Interviewer: The target is a Streptomyces killer toxin-like beta/gamma crystallin domain-containing protein, and the binder is an antibody Fv.

Target sequence: MNLTRKLAAGAIAAGLTTVGVLAATPASATVVNSTCNLSSVVTVHYGSPTDHTYCYVWDGGPANEGWMNIQGSTRVCSNSYTGWVRGTSGTTYPFSRNWCTATQGETLNLIHFTGN

Starting design: VH: EVQLLESGGGLVQPGGSLRLSCAASGFTFSDYHMSWVRQAPGKGLEWVSSIFKGSDFIYYADSVKGRFTISRDNSKNTLYLQMNSLRAEDTAVYYCARLAGYSEDTVGFIDVWGQGTTVTVSS VL: QAVLTQPASLSASPGASASLTCTLRSGLNVGYYWIYWYQQKPGSPPQYLLRYLSDSNKQQGSGVPSRFSGSKDASANAGILLISGLQSEDEADYYCMIYLKNAYVFGGGTKLTVL

Modelled complex:
């Protein structure tokens, strides 16, 4: 699977336009935005009081990172993948099989997969 | 029946070493992240360390970094804490703790505690 | 400053209610944190009671009576454990906990005395 990734683009306008969609940059990217009802998926939750989600998959290839811009994030959950997301503070928040990590309102800028 | 049984506590002099073990039963140990939490006599709870089920993420409280090493053997259903360069302030009951995993409505938290093993560091 | 602050002790009569607070330090917003509550009786390990994020996101521990409930006071930046209909067996130490930057952080605990 040939994937492209870059910083989440264009829709960084205030509020509800927080974008978790990986906007393509020409590189061998194997991390893509996906639907959330998959058996192998990472789900980033954001927003309050309404819970919003963006979901990510990785094909196990060498391009194991994707840029994002998810403001007001609340948690990152995984059903099978291992790895971490990074906040703008530099703090990394791990995900692993059947695990959620709270992200405490931080803007997330990177997802990094380590296993599937 | 979920059970966590700690062992390896005892009396040790400052600068000494001790290895704690926690035998897990009644659940699939390799599916759960684990922690150590301690409680000094008459004091509150203090988180010490956590280890993920694959041993790929390991975290320590600042008070123990460089002196304590958490590890696990999933084939033996056992969690370990190697404690080196022990100090009087390490005197506590040490609890083995299981971390509850994935849910859309929850983040990881301690859901099961062992009975504890006592470490006394005194000259 | 401590991350979580709890009053050291609280007393209340059987049948009354007790409201135990867990205040987050300035710079943390209680609205973003699951607040976990643990009960510890003398000579025993802690036991999980419940967790609270919001009225739509909360969970009672297995076997924990419904007279235990969680809430938050946003103006005080605090989580709250409410115990109604106090019974003598509720006399214990109560700890709040949050997950913060890959660490678990406990409050100092509140000793509840039921007179």
């Amino acid at each position: 699977m040939n994937l492209t990734r870059k910083l989440a683009a264009g829709a960084i306008a205030a509020g509800l336009t927080t974008v978790g969609v990986l906007a393509a940059t020409p590189a061998s990217a194997t991390v893509v935005n996906s639907t959330c009802n998959l058996s192998s998926v990472v789900t980033v939750h954001y927003g309050s009081p309404t819970d919003h989600t963006y979901c990510y998959v990785w094909d196990g290839g060498p391009a194991n990172e994707g840029w994002m811009n998810i403001q007001g994030s609340t948690r990152v959950c995984s059903n099978s993948y291992t790895g971490w997301v990074r906040g703008t503070s530099g703090t990394t928040y791990p995900f692993s099989r059947n695990w959620c990590t709270a992200t405490q309102g931080e803007t997330l800028n990177l997802i990094h997969f380590t296993g599937n | 029946e979920v059970q966590l049984l700690e062992s390896g506590g005892g009396l040790v002099q400052p600068g000494g070493s001790l290895r704690l073990s926690c035998a897990a039963s009644g659940f699939t140990f390799s599916d759960y992240h684990m922690s150590w939490v301690r409680q000094a006599p008459g004091k509150g709870l203090e988180w010490v360390s956590s280890i993920f089920k694959g041993s790929d993420f390991i975290y320590y409280a600042d008070s123990v970094k460089g002196r304590f090493t958490i590890s696990r053997d999933n084939s033996k259903n056992t969690l370990y804490l190697q404690m080196n360069s022990l100090r009087a302030e390490d005197t506590a009951v040490y609890y083995c703790a299981r971390l509850a995993g994935y849910s859309e409505d929850t983040v990881g938290f301690i859901d099961v505690w062992g009975q504890g093993t006592t470490v006394t560091v005194s000259s | 400053q401590a991350v979580l602050t709890q009053p050291a002790s609280l007393s209340a009569s059987p049948g009354a209610s007790a409201s135990l607070t867990c205040t987050l330090r300035s710079g943390l917003n209680v609205g973003y944190y699951w607040i976990y509550w643990y009960q510890q009786k003398p000579g025993s390990p802690p036991q999980y009671l419940l967790r609270y994020l919001s009225d739509s996101n909360k969970q009672q521990g297995s076997g924990v009576p419904s007279r235990f409930s969680g809430s938050k006071d946003a103006s005080a930046n605090a989580g709250i454990l409410l115990i109604s209909g106090l019974q003598s067996e509720d006399e214990a130490d109560y700890y709040c906990m949050i997950y913060l930057k890959n660490a678990y952080v406990f409050g100092g605990g509140t000793k509840l005395t039921v007179l």

How does this design sit?

Designer: The heavy chain, HC, surrounds target P94 and W99 with aromatic side chains and reaches target R97. The light chain, LC, rests tyrosines against target Q104 and its neighbours. Binder residues always carry HC or LC here, and all others are the target's. Numbering runs sequentially along each chain, not by an antibody scheme. Every structure, gain, loss and tie is computed rather than measured.

Interviewer: What does the first round, LC Y32H, do?

Designer: Predicted binding is sharply reduced. The tyrosine lies against target Q104 and G105, whereas the histidine variant cannot be placed reliably. The smaller, more polar ring may cover that patch poorly. The starting design remains the incumbent, our best so far.

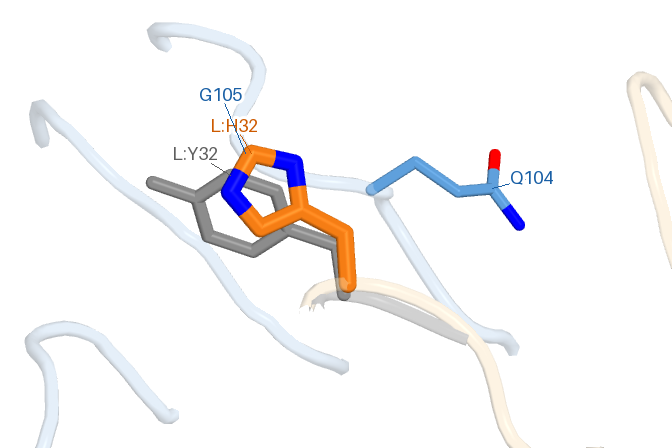
LC Y32H is overlaid on the earlier pose beside target Q104 and G105, with the old side chain gray, the new one orange and target residues blue. In every panel, a dashed line is a polar contact in that particular model; a bond that most other predictions lack is treated as absent in the text.

Interviewer: And HC K53R?

Designer: Computed binding goes up, and this becomes the incumbent. Both side chains lie against target R97 despite sharing its positive charge, and in this model arginine lacks lysine's hydrogen bond to the R97 backbone. The contacts don't explain the gain, though arginine's flat, charge-spreading tip may stack better against another arginine.

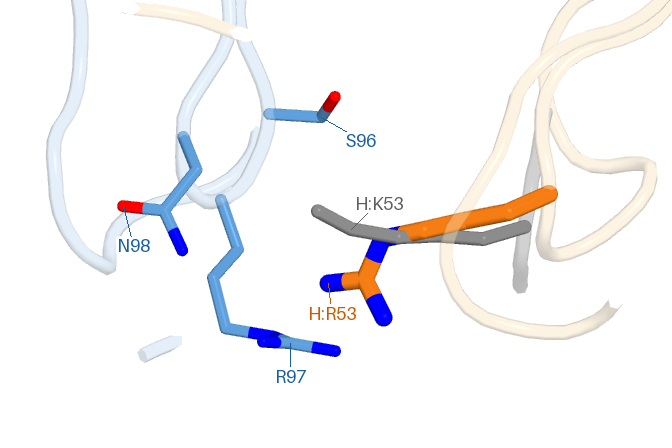
HC K53R is shown with target S96, R97 and N98.

Interviewer: What about HC F57Y together with LC N57S?

Designer: Computed binding drops steeply, so neither is kept. In the incumbent, HC F57 rests on target W84 and P94, and LC N57 hydrogen-bonds to target R75. The variant has no dependable pose. An added hydroxyl may suit the nonpolar patch badly, or serine may be too short to reach R75, but this round cannot separate them.

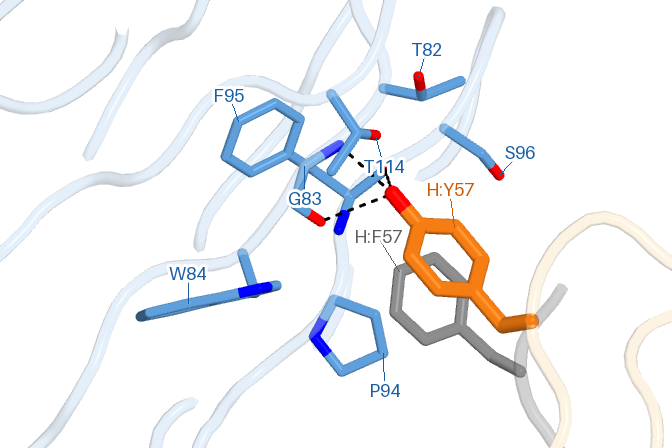
HC F57Y appears among target residues including T82, G83, W84 and P94.

Interviewer: How does HC Y102W fare with LC L53N?

Designer: Predicted binding is improved, and both replacements carry forward. Tryptophan keeps tyrosine's packing and backbone hydrogen bond with target N98. LC L53 only grazes target T74 and R75, and asparagine makes no lasting contact. HC H33 also loses its hydrogen bond to target S96. A broader ring or less exposed hydrophobic surface might help, but the contacts show no clear cause.

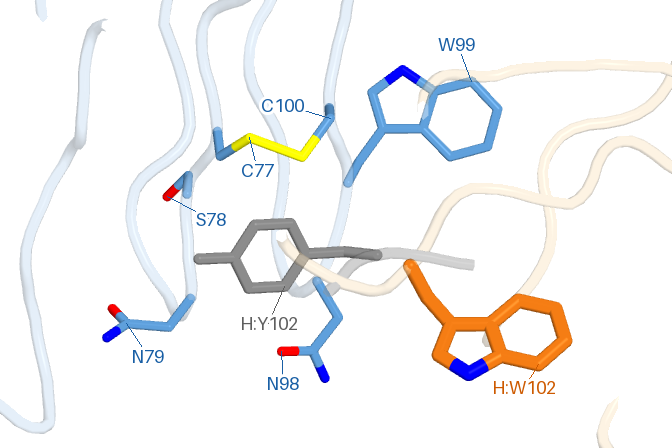
HC Y102W is drawn with target residues including N98, W99 and C100.

Interviewer: What happens with LC L100H?

Designer: Computed binding goes up, so histidine joins the incumbent. Like leucine, it only brushes target Q104. Its neighbour LC K101, however, gains a backbone hydrogen bond to Q104, while HC G101 loses one to target C100. The benefit may be indirect, through how the LC loop settles.

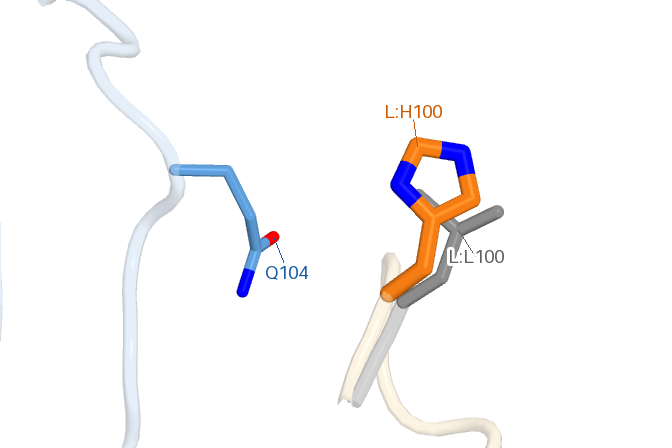
LC L100H is shown beside target Q104.

Interviewer: And the pairing of HC E104P with LC Y32F?

Designer: Predicted binding is essentially unchanged, and the incumbent stays. Proline preserves the backbone hydrogen bond to target R75, phenylalanine covers target G72, T74, Q104 and G105 as tyrosine does, and HC G101 regains its bond to target C100. Unless opposing effects cancel, neither the glutamate's charge nor the tyrosine's hydroxyl matters much. Given the histidine result, LC position 32 seems to need a six-membered aromatic ring.

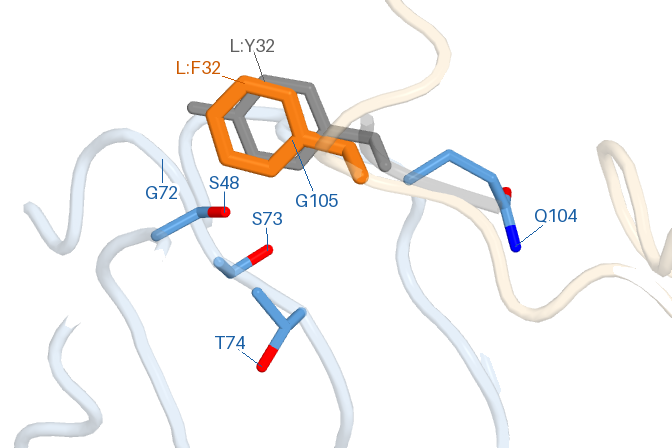
LC Y32F appears with target residues including G72, T74, Q104 and G105.

Interviewer: What does HC L99I do?

Designer: It leaves computed binding about level and is not adopted. Both isomers touch target W99, which seems to accept either hydrophobic shape. LC K101 picks up contact with target T91, without evident benefit.

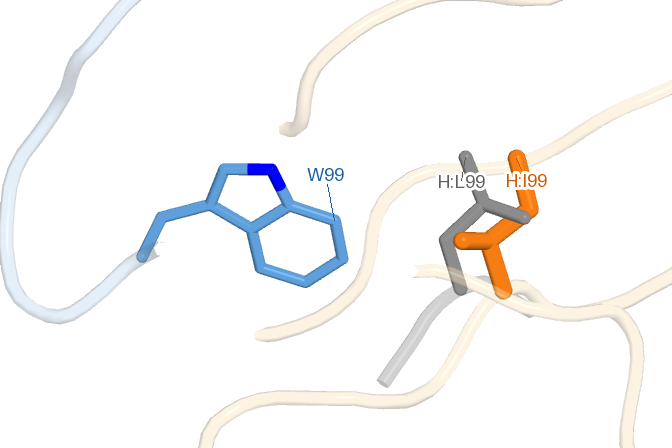
HC L99I is shown next to target W99.

Interviewer: How about HC V107Y with LC Y33V?

Designer: Predicted binding is reduced, and the incumbent stands. HC V107 touches target R75 and A102, while tyrosine there touches R75 and C100. At LC position 33, valine still reaches target Q104, though it has less surface to offer. LC K101 gains contact with target T91 but loses its backbone bond to Q104. A looser fit around Q104 is plausible, but either replacement could be responsible.

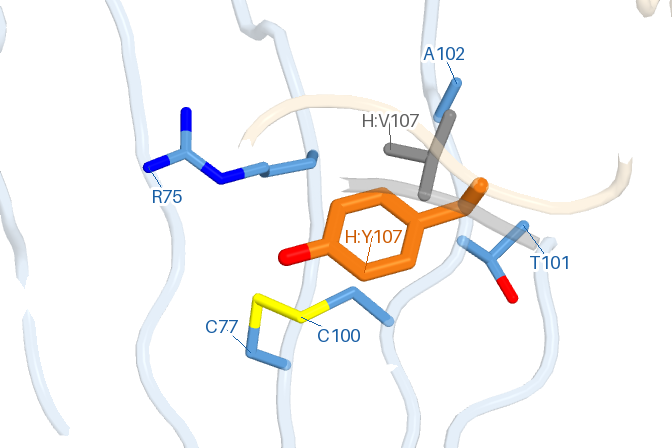
HC V107Y is drawn with target residues including R75, C100 and A102.

Interviewer: What follows from HC H33S?

Designer: Computed binding falls a long way, so histidine stays. Its ring rests on target W99, whereas serine finds no stable contact, and the binder shifts. HC R53 moves onto W99 and gives up its hydrogen bond to target R97, and HC F52 leaves target S96. HC W102 gains contacts with target P94 and W99, but these don't compensate. I infer that the histidine helps set the binder's position.

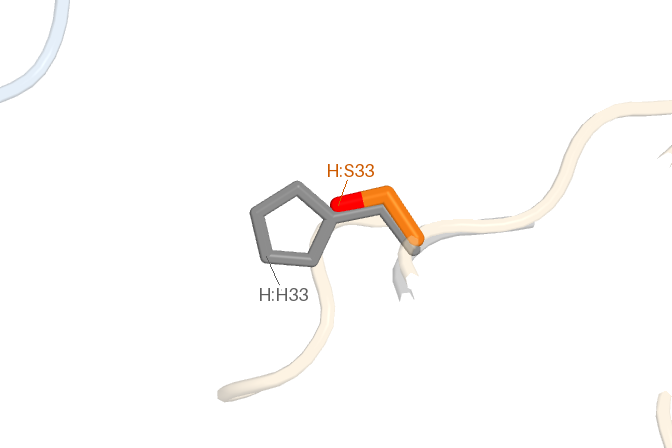
HC H33S is shown with the old binder overlaid on the new pose and no target residue near enough to draw.

Interviewer: And HC T106V combined with HC V107I?

Designer: Predicted binding is greatly reduced, and both are discarded. HC T106 skims target R75 and C100, and HC V107 sits against R75 and A102. The variant's placement is too uncertain to read contacts from. Threonine's hydroxyl may support the loop, or HC position 107 may lack room. Crowding would also fit the tyrosine result, though neither enlargement comes alone.

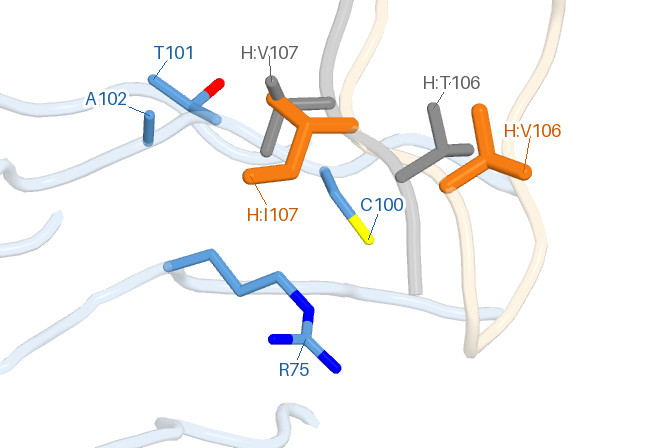
HC T106V and HC V107I appear with target R75, C100, T101 and A102.

Interviewer: What about HC G101L?

Designer: Computed binding goes down sharply, so glycine is retained. It makes only glancing contact with target W99, and leucine holds no consistent contact. That small difference hardly explains the loss. Glycine may allow a backbone shape or close approach that leucine prevents.

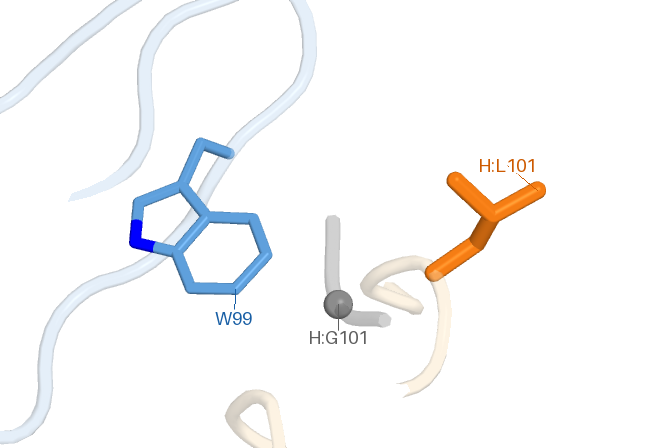
HC G101L is drawn beside target W99.

Interviewer: Suppose HC R53K and HC W102Y restore the original residues there.

Designer: Predicted binding is reduced, and the incumbent holds. In these models both arginine and lysine touch target R97 and hydrogen-bond to its backbone, and lysine avoids the close approach of like charges. Tyrosine keeps contact with target N98 but lacks tryptophan's reach to W99. That lost packing may contribute, although the earlier gain from arginine alone suggests its removal costs something too.

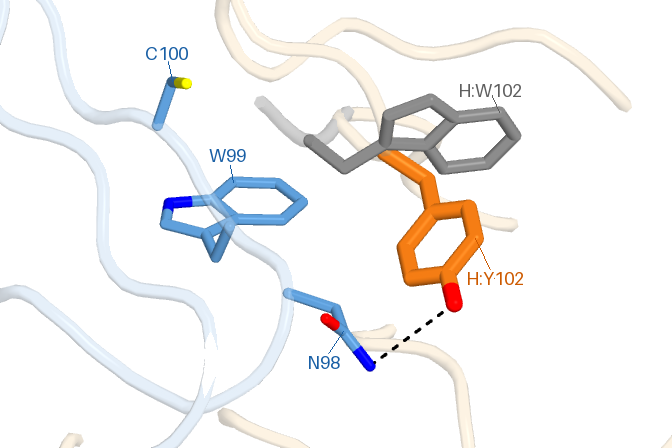
HC W102Y is shown with target N98, W99 and C100.

Interviewer: How does the round with HC G54D and HC L99I go?

Designer: Computed binding goes up, and both enter the incumbent. Where glycine has no regular partner, aspartate forms a salt bridge with target R97. Isoleucine keeps the contact with target W99. Elsewhere, LC K101 gains target T91 and HC F57 loses target W84. Since HC L99I alone is neutral, the aspartate probably supplies the gain, perhaps also easing repulsion between HC R53 and target R97.

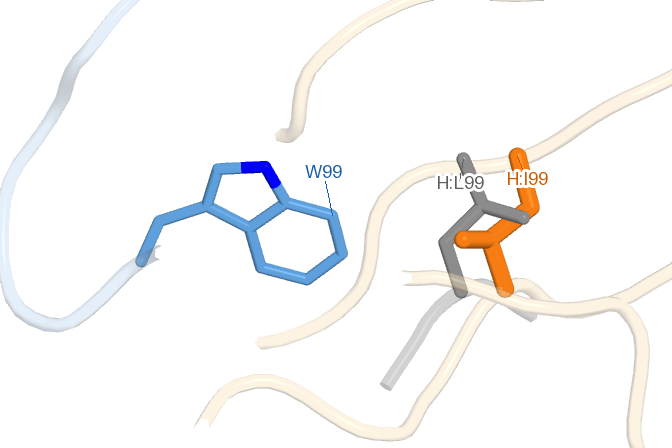
HC L99I appears beside target W99.

Interviewer: And HC D54N with LC K101F?

Designer: Predicted binding is reduced, so neither is adopted. Asparagine resembles aspartate in shape but is uncharged, and the salt bridge to target R97 disappears. Phenylalanine touches target T91 and Q104 but lacks lysine's backbone bond to Q104. HC F52 and HC F57 also shed some packing, while LC Y32 gains target S48. Either lost polar interaction could account for the decline.

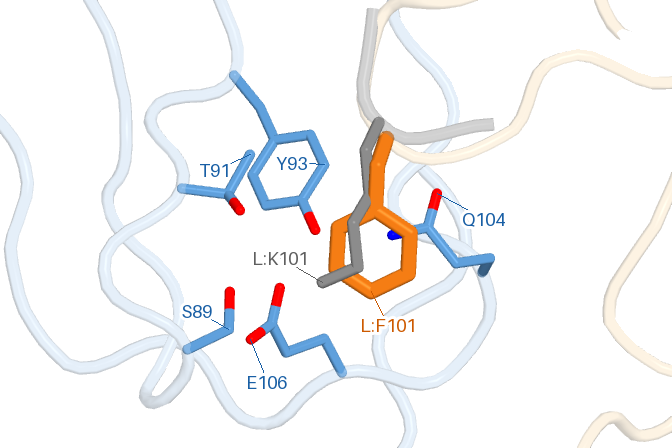
LC K101F is drawn with target residues including T91, Y93 and Q104.

Interviewer: What does HC F57W do?

Designer: Computed binding goes down, and phenylalanine stays. It lies on target T82, G83 and P94, whereas tryptophan lies on W84 and P94. LC G31 gains a backbone bond to target S48, but HC F52, HC Y59 and HC W102 lose target S96, P94 and W99, respectively. The larger ring seems to unsettle its neighbours' packing.

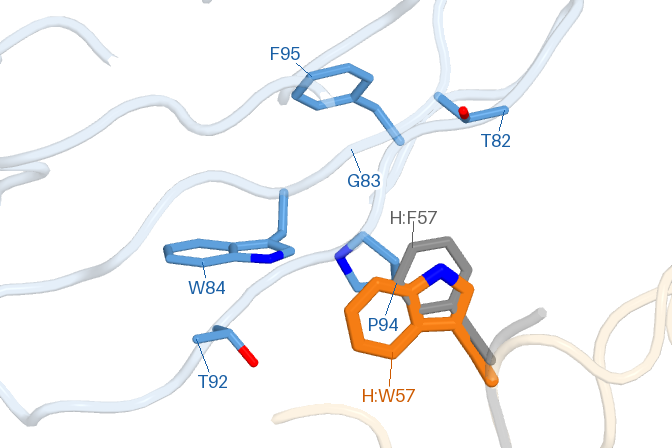
HC F57W appears with target residues including T82, G83, W84 and P94.

Interviewer: Which design is best overall?

Designer: The one carrying HC K53R, HC G54D, HC L99I, HC Y102W, LC L53N and LC L100H. Its predicted binding is greatly improved over the start, and its interface is modelled with confidence.

Final design: VH: EVQLLESGGGLVQPGGSLRLSCAASGFTFSDYHMSWVRQAPGKGLEWVSSIFRDSDFIYYADSVKGRFTISRDNSKNTLYLQMNSLRAEDTAVYYCARIAGWSEDTVGFIDVWGQGTTVTVSS VL: QAVLTQPASLSASPGASASLTCTLRSGLNVGYYWIYWYQQKPGSPPQYLLRYNSDSNKQQGSGVPSRFSGSKDASANAGILLISGLQSEDEADYYCMIYHKNAYVFGGGTKLTVL

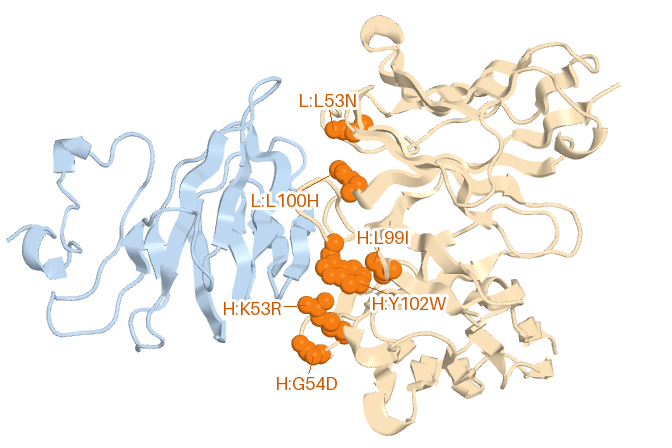
The whole final complex shows the target in pale blue, the binder in pale orange and side chains that differ from the start as orange spheres.

Interviewer: So what does this target want from a binder?

Designer: The predictions favor aromatic cover over target P94, N98 and W99, supplied by HC H33, HC F52, HC F57, HC Y59 and HC W102, with leucine or isoleucine at HC position 99. Beside target R97, they favor arginine at HC position 53 and a negative charge at HC position 54. Around target Q104, they favor tyrosine or phenylalanine at LC position 32, packing from LC Y33, and backbone hydrogen bonds from LC Y99 and LC K101.

They disfavor histidine for LC Y32, serine for HC H33, and added bulk at HC F57 or HC G101. Less certainly, since the evidence comes from paired replacements, they favor keeping HC T106 and the compact HC V107 beside target R75.